Side-chain swaps in a minibinder for a PucR helix-turn-helix domain

The starting design is a helical minibinder of 93 residues with no well-defined resting place on its target, the PucR C-terminal helix-turn-helix domain-containing protein from Pseudomonadota. All structures and binding effects here come from computation, and none was measured.

Target sequence: MAQHLRPANGYCSFNELGVLRLLQGIVDRSLIDDFVSRTLGPLIAPGRKQANALVHTLDALLIENGNGLKAAQRLGLHRNTINQRIQRIEQLSGQPIDDPLFRMNASVAMLIWRMSEAHGKE

Starting design: SEKEFEKIIKSDLKDAAMLFVPFGAEKIIDKFIEFLAKKYDKKKLEKVLKIAEDNIDEIVDSFKDVLSKKELKKLRKDLKEFAKKLKEEIENN

Structure prediction before any mutation:
Amino acid sequence: MAQHLRPANGYCSFNELGVLRLLQGIVDRSLIDDFVSRTLGPLIAPGRKQANALVHTLDALLIENGNGLKAAQRLGLHRNTINQRIQRIEQLSGQPIDDPLFRMNASVAMLIWRMSEAHGKE
Amino acid sequence: SEKEFEKIIKSDLKDAAMLFVPFGAEKIIDKFIEFLAKKYDKKKLEKVLKIAEDNIDEIVDSFKDVLSKKELKKLRKDLKEFAKKLKEEIENN
Repeated sequence: MAQHLRPANGYCSFNELGVLRLLQGIVDRSLIDDFVSRTLGPLIAPGRKQANALVHTLDALLIENGNGLKAAQRLGLHRNTINQRIQRIEQLSGQPIDDPLFRMNASVAMLIWRMSEAHGKE
Repeated sequence: SEKEFEKIIKSDLKDAAMLFVPFGAEKIIDKFIEFLAKKYDKKKLEKVLKIAEDNIDEIVDSFKDVLSKKELKKLRKDLKEFAKKLKEEIENN
């Protein structure tokens, strides 16, 4: 019974393992790469250590359904730090983090990015 | 059983619908039908079509906390287009 994280909160109620299976079967690699680049690329600036921090902060926020306090607890951060990172994410992405469409797109991109990070060392 | 098959198909439909948003429904619908046609024979595809037609409202409702009313209306239209194209695929085989 290897149960991966199944958050009780609304947005994360989708079956992430099912989405992974469908991505492997039905979405062209070039479409996947382009989508991830456009969605997360603004947060991953070349040569910046803070880039990983923003992506991990976004991931925590999505897991916690936008609850900044719970995201801060997950990351071991003070509330002020998470708020500053939220503002930076919105500045770089050009989209409000509470926009439902952005959050859906970001969740899919984050799933792909986590999958790539798990297997990225080949 | 049939109830387990229905649960699996509803889950796959919800997962595919989630992909309509970032990748565009047109592209995903065609690829998803190809995926289903590789996985299931004609008799099972007819069951998939029935499940999809019968559960569009439930699937759309599962996104109510994520999508606006306008986006939910588009999702419903896209799921109906999926069902139409799946029916055509079944009839052409």

Each design is built on the best one so far, called the template, and compared with it. Swaps always refer to the binder.

What do S11N and D15N in helix 1 do together with F32V in helix 2? With the template's position uncertain, the binder's Ser11, Asp15 and Phe32 have no known partners. The predicted effect is negative. This design has no reliable placement either, so contacts cannot explain the loss, and the template stays.

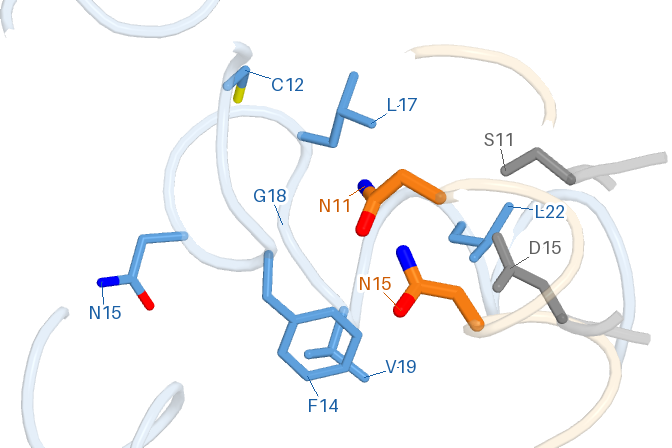
D15N and S11N near target Asn15, Gly18 and Val19, with old side chains gray, new ones orange and target residues blue. Dashes in these pictures mark polar contacts in a single prediction; some don't hold up in repeat predictions, and the text doesn't count them.

How does the binder fare with F23K in helix 1, F32Y in helix 2 and L67R in a loop? Again, no contacts can be assigned to the old residues. This design is predicted to bind more weakly and remains unplaced. Making hydrophobic side chains charged or more polar may be costly, but the swaps cannot be judged separately.

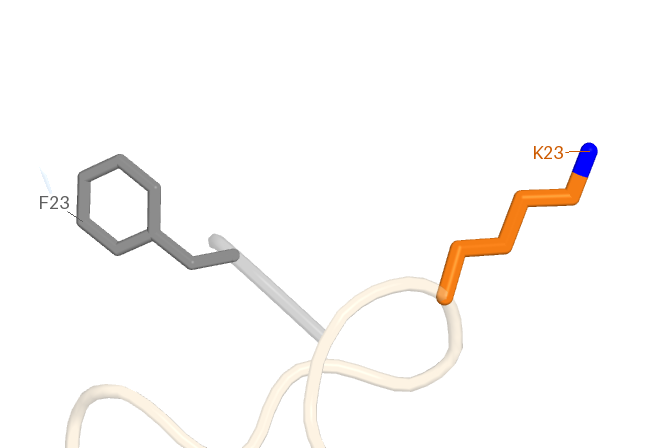
F23K, with the old binder laid onto the new pose and no target residue near enough to draw.

What about I28L, which moves a branch point in a helix 2 side chain? The binder's Ile28 has no established contacts. The result is a large predicted gain, and this design becomes the template. The binder now takes a definite position, with Leu28 against target Ile26 and Val27. Leucine suits helices better than β-branched isoleucine does, and its shape may fit this hydrophobic spot better.

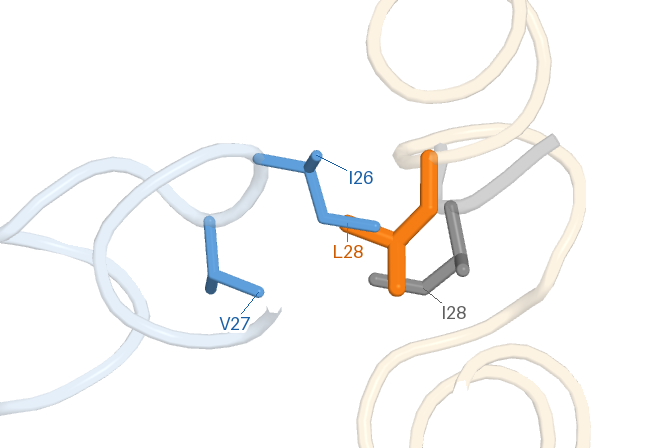
I28L beside target Ile26 and Val27.

What happens with F32A? In the new template, the binder's Phe32 lies against target Leu22 and Ile26. The swap is predicted to impair binding severely and is dropped. The complex loses its defined arrangement, probably because a methyl group cannot cover the hydrophobic surface that the ring did.

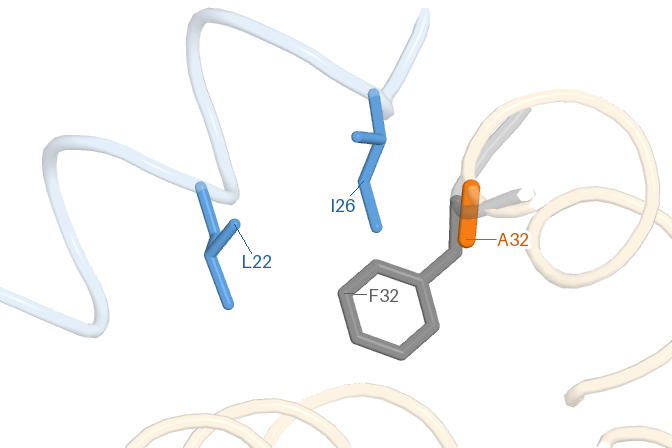
F32A laid onto the template's pose, by target Leu22 and Ile26.

Does the charge reversal E53K matter? The binder's Glu53, in helix 3, has no lasting contact with the target. Predicted binding is essentially unchanged, and the template stays. Lys53 finds no regular partner either, which likely explains why the charge makes so little difference.

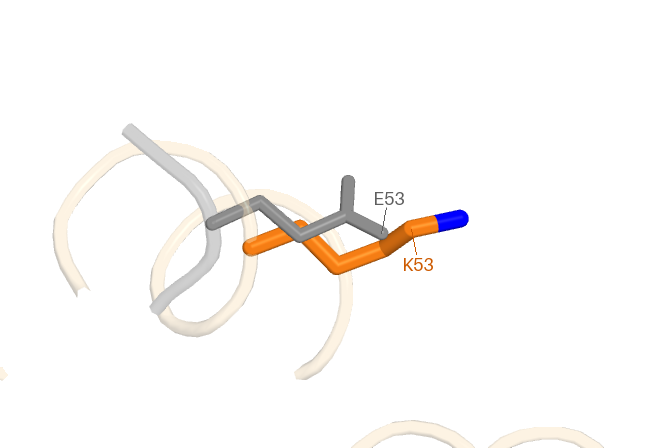
E53K, with no target residue near enough to draw.

What does an aromatic ring do in D15F? The binder's Asp15 hydrogen-bonds to target Asn15 and rests against target Gly18 and Val19. A large predicted loss follows, with no dependable placement. Phenylalanine is much bulkier and cannot make that bond, and it may crowd the close approach to the target helix.

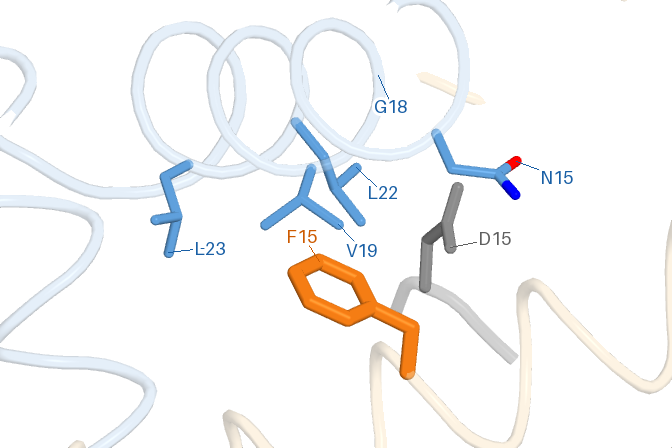
D15F near target Asn15, Gly18 and Val19.

And D15Q, which puts a longer, neutral polar side chain beside the same target Asn15, Gly18 and Val19? This design is predicted to bind far more weakly, and its position is uncertain. Glutamine can form hydrogen bonds, so that ability alone seems insufficient. Its extra length may be the trouble.

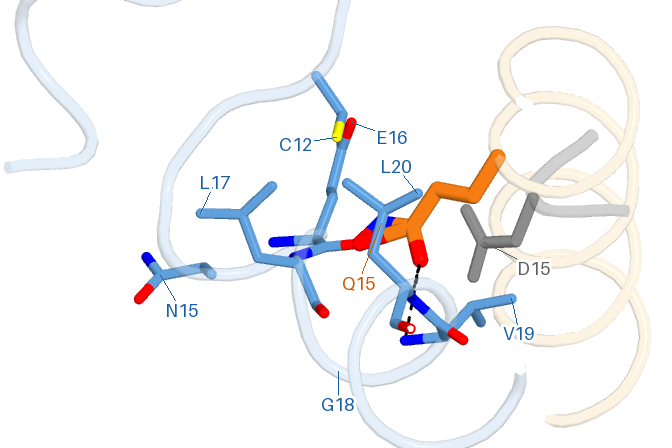
D15Q near target Asn15, Gly18 and Val19.

How do F23M, K27E and L67F act together? The binder's Phe23 nestles among target Leu23, Val27, Leu31 and Phe35, its Lys27 lies along target Leu31, and its Leu67 meets target Met104. The predicted effect is strongly negative, and the binder no longer settles in one place. Losing a ring from that hydrophobic cluster is a plausible cause, though either other swap could contribute.

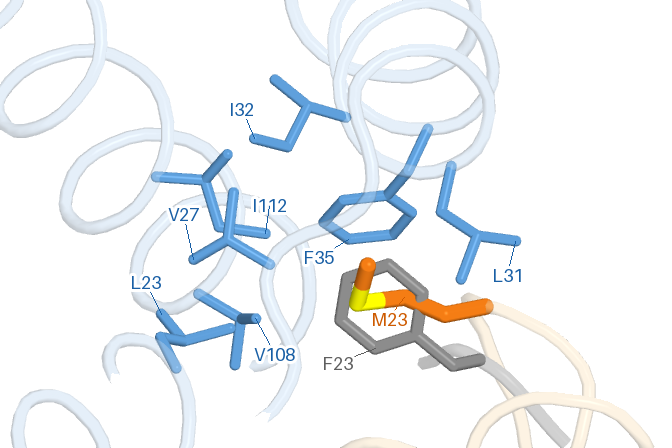
F23M among target Leu23, Val27, Leu31, Ile32 and Phe35.

What comes of E71I in helix 4, where the binder's Glu71 leans on target Leu101? The predicted effect is neutral, and the swap is not kept. Ile71 touches the same leucine, while binder Met18 loses touch with target Val108. Extra hydrophobicity here appears to offer no net benefit.

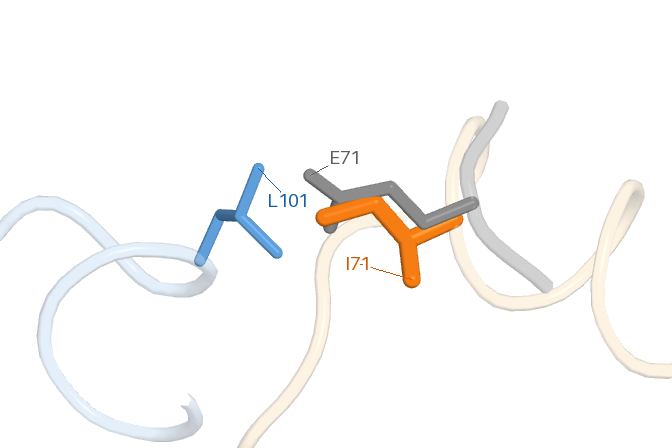
E71I beside target Leu101.

What if D15Y brings both a ring and a hydroxyl to Asp15's place by target Asn15, Gly18 and Val19? The design shows a large predicted loss. Tyr15 touches the same residues but makes no hydrogen bond. Binder Lys31 gains a salt bridge to target Asp28 and binder Val66 reaches target Pro100, while binder Met18 and Leu19 part from target Val108 and Val19, respectively. The bulk seems to displace helix 1.

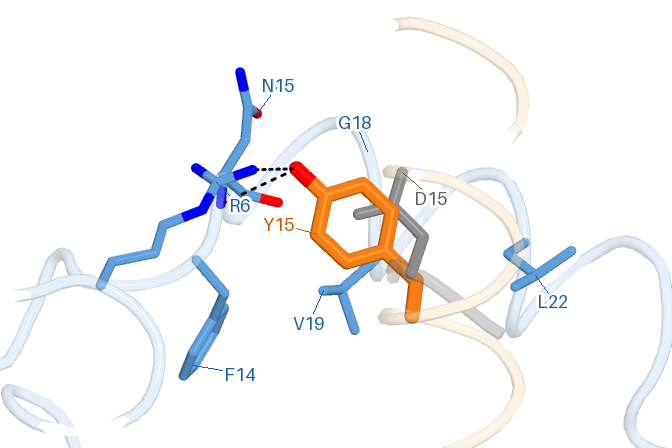
D15Y against target Asn15, Gly18 and Val19.

How does a different ring fare in F23H? The binder's Phe23 sits among target Leu23, Val27, Leu31 and Phe35. This swap alone is predicted to impair binding greatly, and no clear docking position remains. Histidine is smaller and more polar, probably a poor match for such oily neighbours.

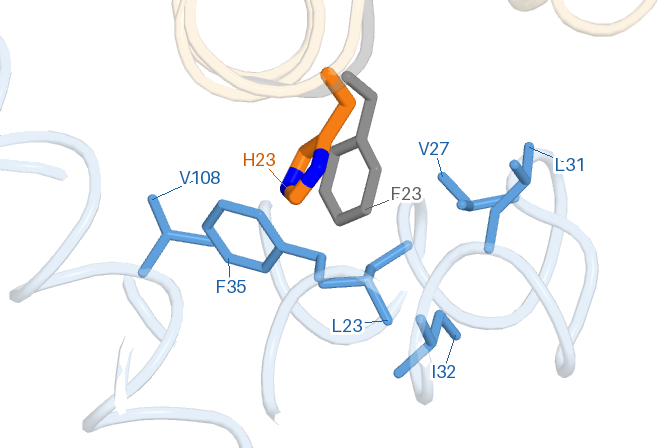
F23H laid onto the template's pose, among target Leu23, Val27, Leu31 and Phe35.

What do D12N, L28Y and K39E do as a set? The binder's Asp12 only grazes target Leu22, its Leu28 contacts target Ile26 and Val27, and its Lys39 has no regular partner. Predicted binding is much weaker, and the binder docks differently. Asn12 hydrogen-bonds to target Gln95 and Asn105 and touches target Leu101 and Phe102. Tyr28 meets target Phe14, and Glu39 meets target Pro100. Tyrosine may not fit Leu28's niche, but no swap is isolated.

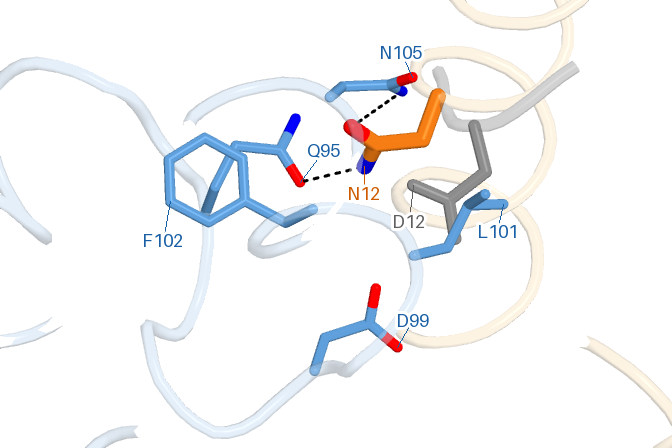
D12N near target Gln95, Leu101, Phe102 and Asn105, with the old binder laid onto the new pose.

What changes with F32L, which replaces the ring lying on target Leu22 and Ile26? Predicted binding holds about level, so the template keeps Phe32. Leu32 retains only the contact with target Ile26, and binder Val66 shifts from target Cys12 to Pro100. Given the alanine result, this position seems to need hydrophobic bulk, though not necessarily a ring.

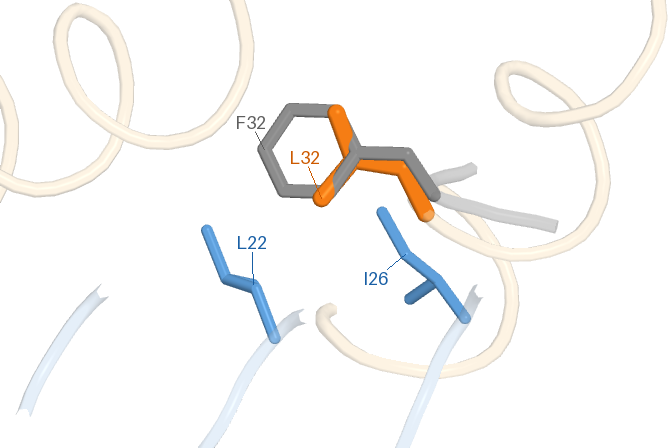
F32L near target Leu22 and Ile26.

What follows from M18R in helix 1? The binder's Met18 touches target Phe14, Val19, Met104 and Val108. There is no real predicted change, and the swap is left behind. Arg18 gives up target Val19, keeps the others and hydrogen-bonds to the backbone of target Ser13, while binder Val66 leaves target Cys12. Arginine's long stem probably stands in for methionine.

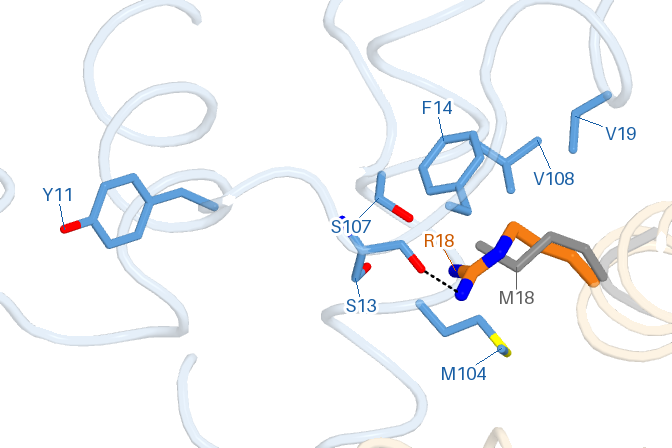
M18R near target Ser13, Phe14, Met104 and Val108.

How do D15N, P22I and F35Y combine? The binder's Asp15 has its hydrogen bond to target Asn15 and its contacts with target Gly18 and Val19. Binder Pro22 touches target Phe35, and binder Phe35 covers target Leu22 and Ile26. This design is predicted to bind more tightly, and the template takes all three swaps.

Binder Ile22 reaches target Met104 and Val108 as well as Phe35, and Tyr35 keeps its predecessor's partners. Binder Asn15 touches only target Val19, so the hydrogen bond appears dispensable here. Binder Leu19 trades target Val19 for Ile26, and binder Val66 trades target Cys12 for Leu101. Isoleucine's wider hydrophobic reach may help, but the credit belongs to the set.

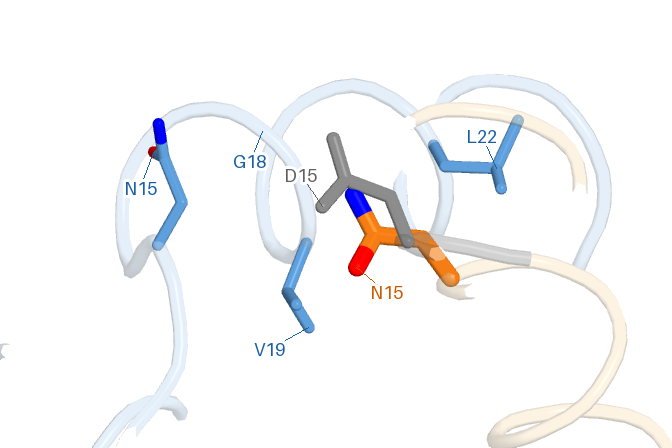
D15N near target Asn15, Gly18, Val19 and Leu22.

What does F32Q do in this template, where the binder's Phe32 still covers target Leu22 and Ile26? The predicted effect is sharply negative. Gln32 touches only target Ile26. Binder Asp12 gains a salt bridge to target Arg21, but binder Lys39 also comes near that like charge. Leucine gave up the same contact with no predicted penalty, so the amide's polarity is the likelier problem.

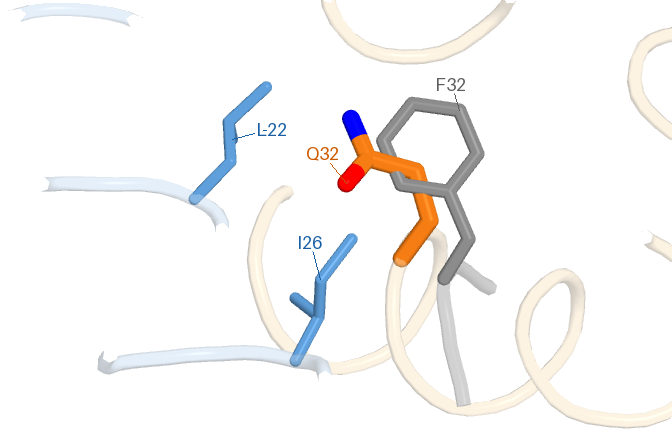
F32Q near target Leu22 and Ile26.

What about F63L, L67F and E71Q together? The binder's Phe63, in helix 3, rests on target Tyr11 and Met104, while its Leu67 and Glu71 just brush target Leu101. The outcome is a large predicted loss, with no trustworthy placement. Shrinking position 63 or enlarging position 67 could upset the packing, but their effects cannot be separated.

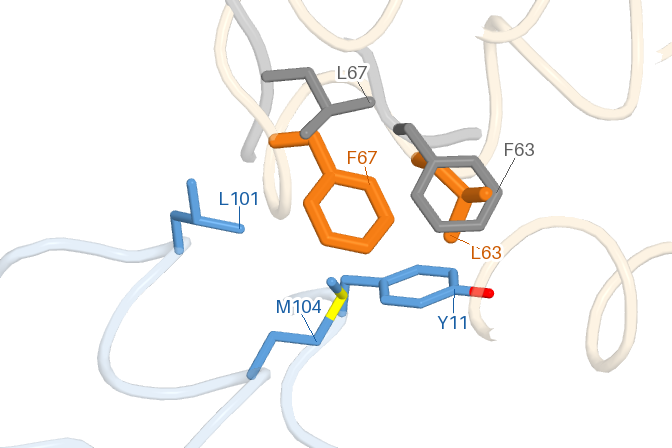
F63L and L67F laid onto the template's pose, near target Tyr11, Leu101 and Met104.

Does one more carbon matter in V66I? The binder's Val66, in helix 3, contacts target Pro100, Leu101 and Met104. Predicted binding stays much the same, and the template keeps valine. Ile66 holds those contacts and adds target Tyr11, which suggests there is spare room but little reward for filling it.

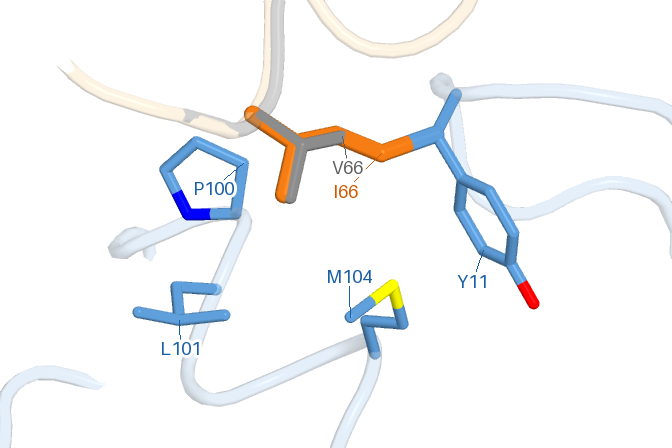
V66I among target Tyr11, Pro100, Leu101 and Met104.

What is the effect of E71H, where the binder's Glu71 only skims target Leu101? The swap is predicted to improve binding and joins the template. His71 makes no persistent target contact, and binder Ile22 loses touch with target Met104, so the contacts do not explain the gain.

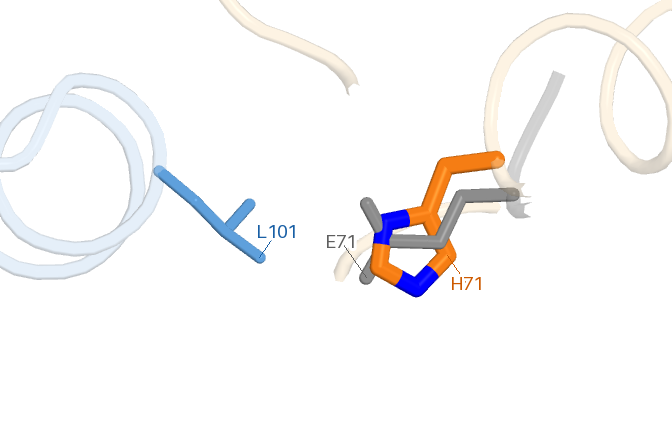
E71H near target Leu101.

That design is the best overall. It carries D15N, P22I, I28L, F35Y and E71H, has a confidently modelled interface, and is predicted to bind far more tightly than the starting design.

Final design: SEKEFEKIIKSDLKNAAMLFVIFGAEKLIDKFIEYLAKKYDKKKLEKVLKIAEDNIDEIVDSFKDVLSKKHLKKLRKDLKEFAKKLKEEIENN

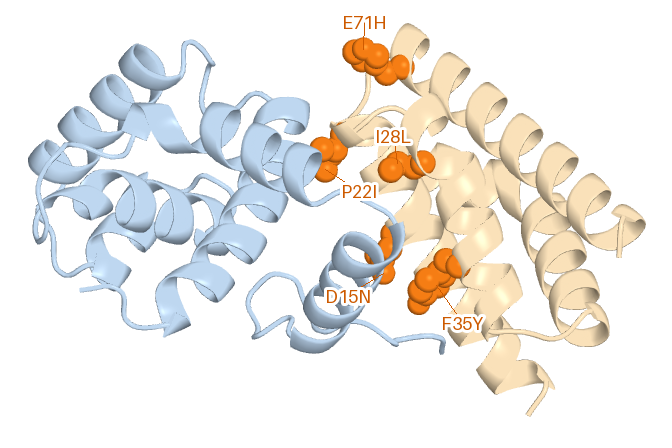
The final complex, with the target pale blue, the binder pale orange and side chains that differ from the start as orange spheres.

The predictions favor a largely hydrophobic face across the binder's first two helices. Leucine at 28, against target Ile26 and Val27, gives the clearest single predicted gain. Position 23 favors phenylalanine, amid target Leu23, Val27, Leu31, Ile32 and Phe35. Position 32 needs a sizeable nonpolar side chain, phenylalanine or leucine, facing target Leu22 and Ile26, where binder Leu19 and Tyr35 also gather. Position 15, by target Val19, favors a short side chain such as aspartate or asparagine.

Around target Met104 and Val108, binder Met18, Val21, Ile22, Phe63 and Val66 complete the interface, with arginine tolerated at 18 and isoleucine at 66. Histidine is favored at 71 for reasons that remain unclear. The predictions argue against long or aromatic side chains at 15, histidine at 23, and tiny or polar ones at 32, and they give no reason to expect that an added contact or salt bridge is enough by itself to strengthen binding.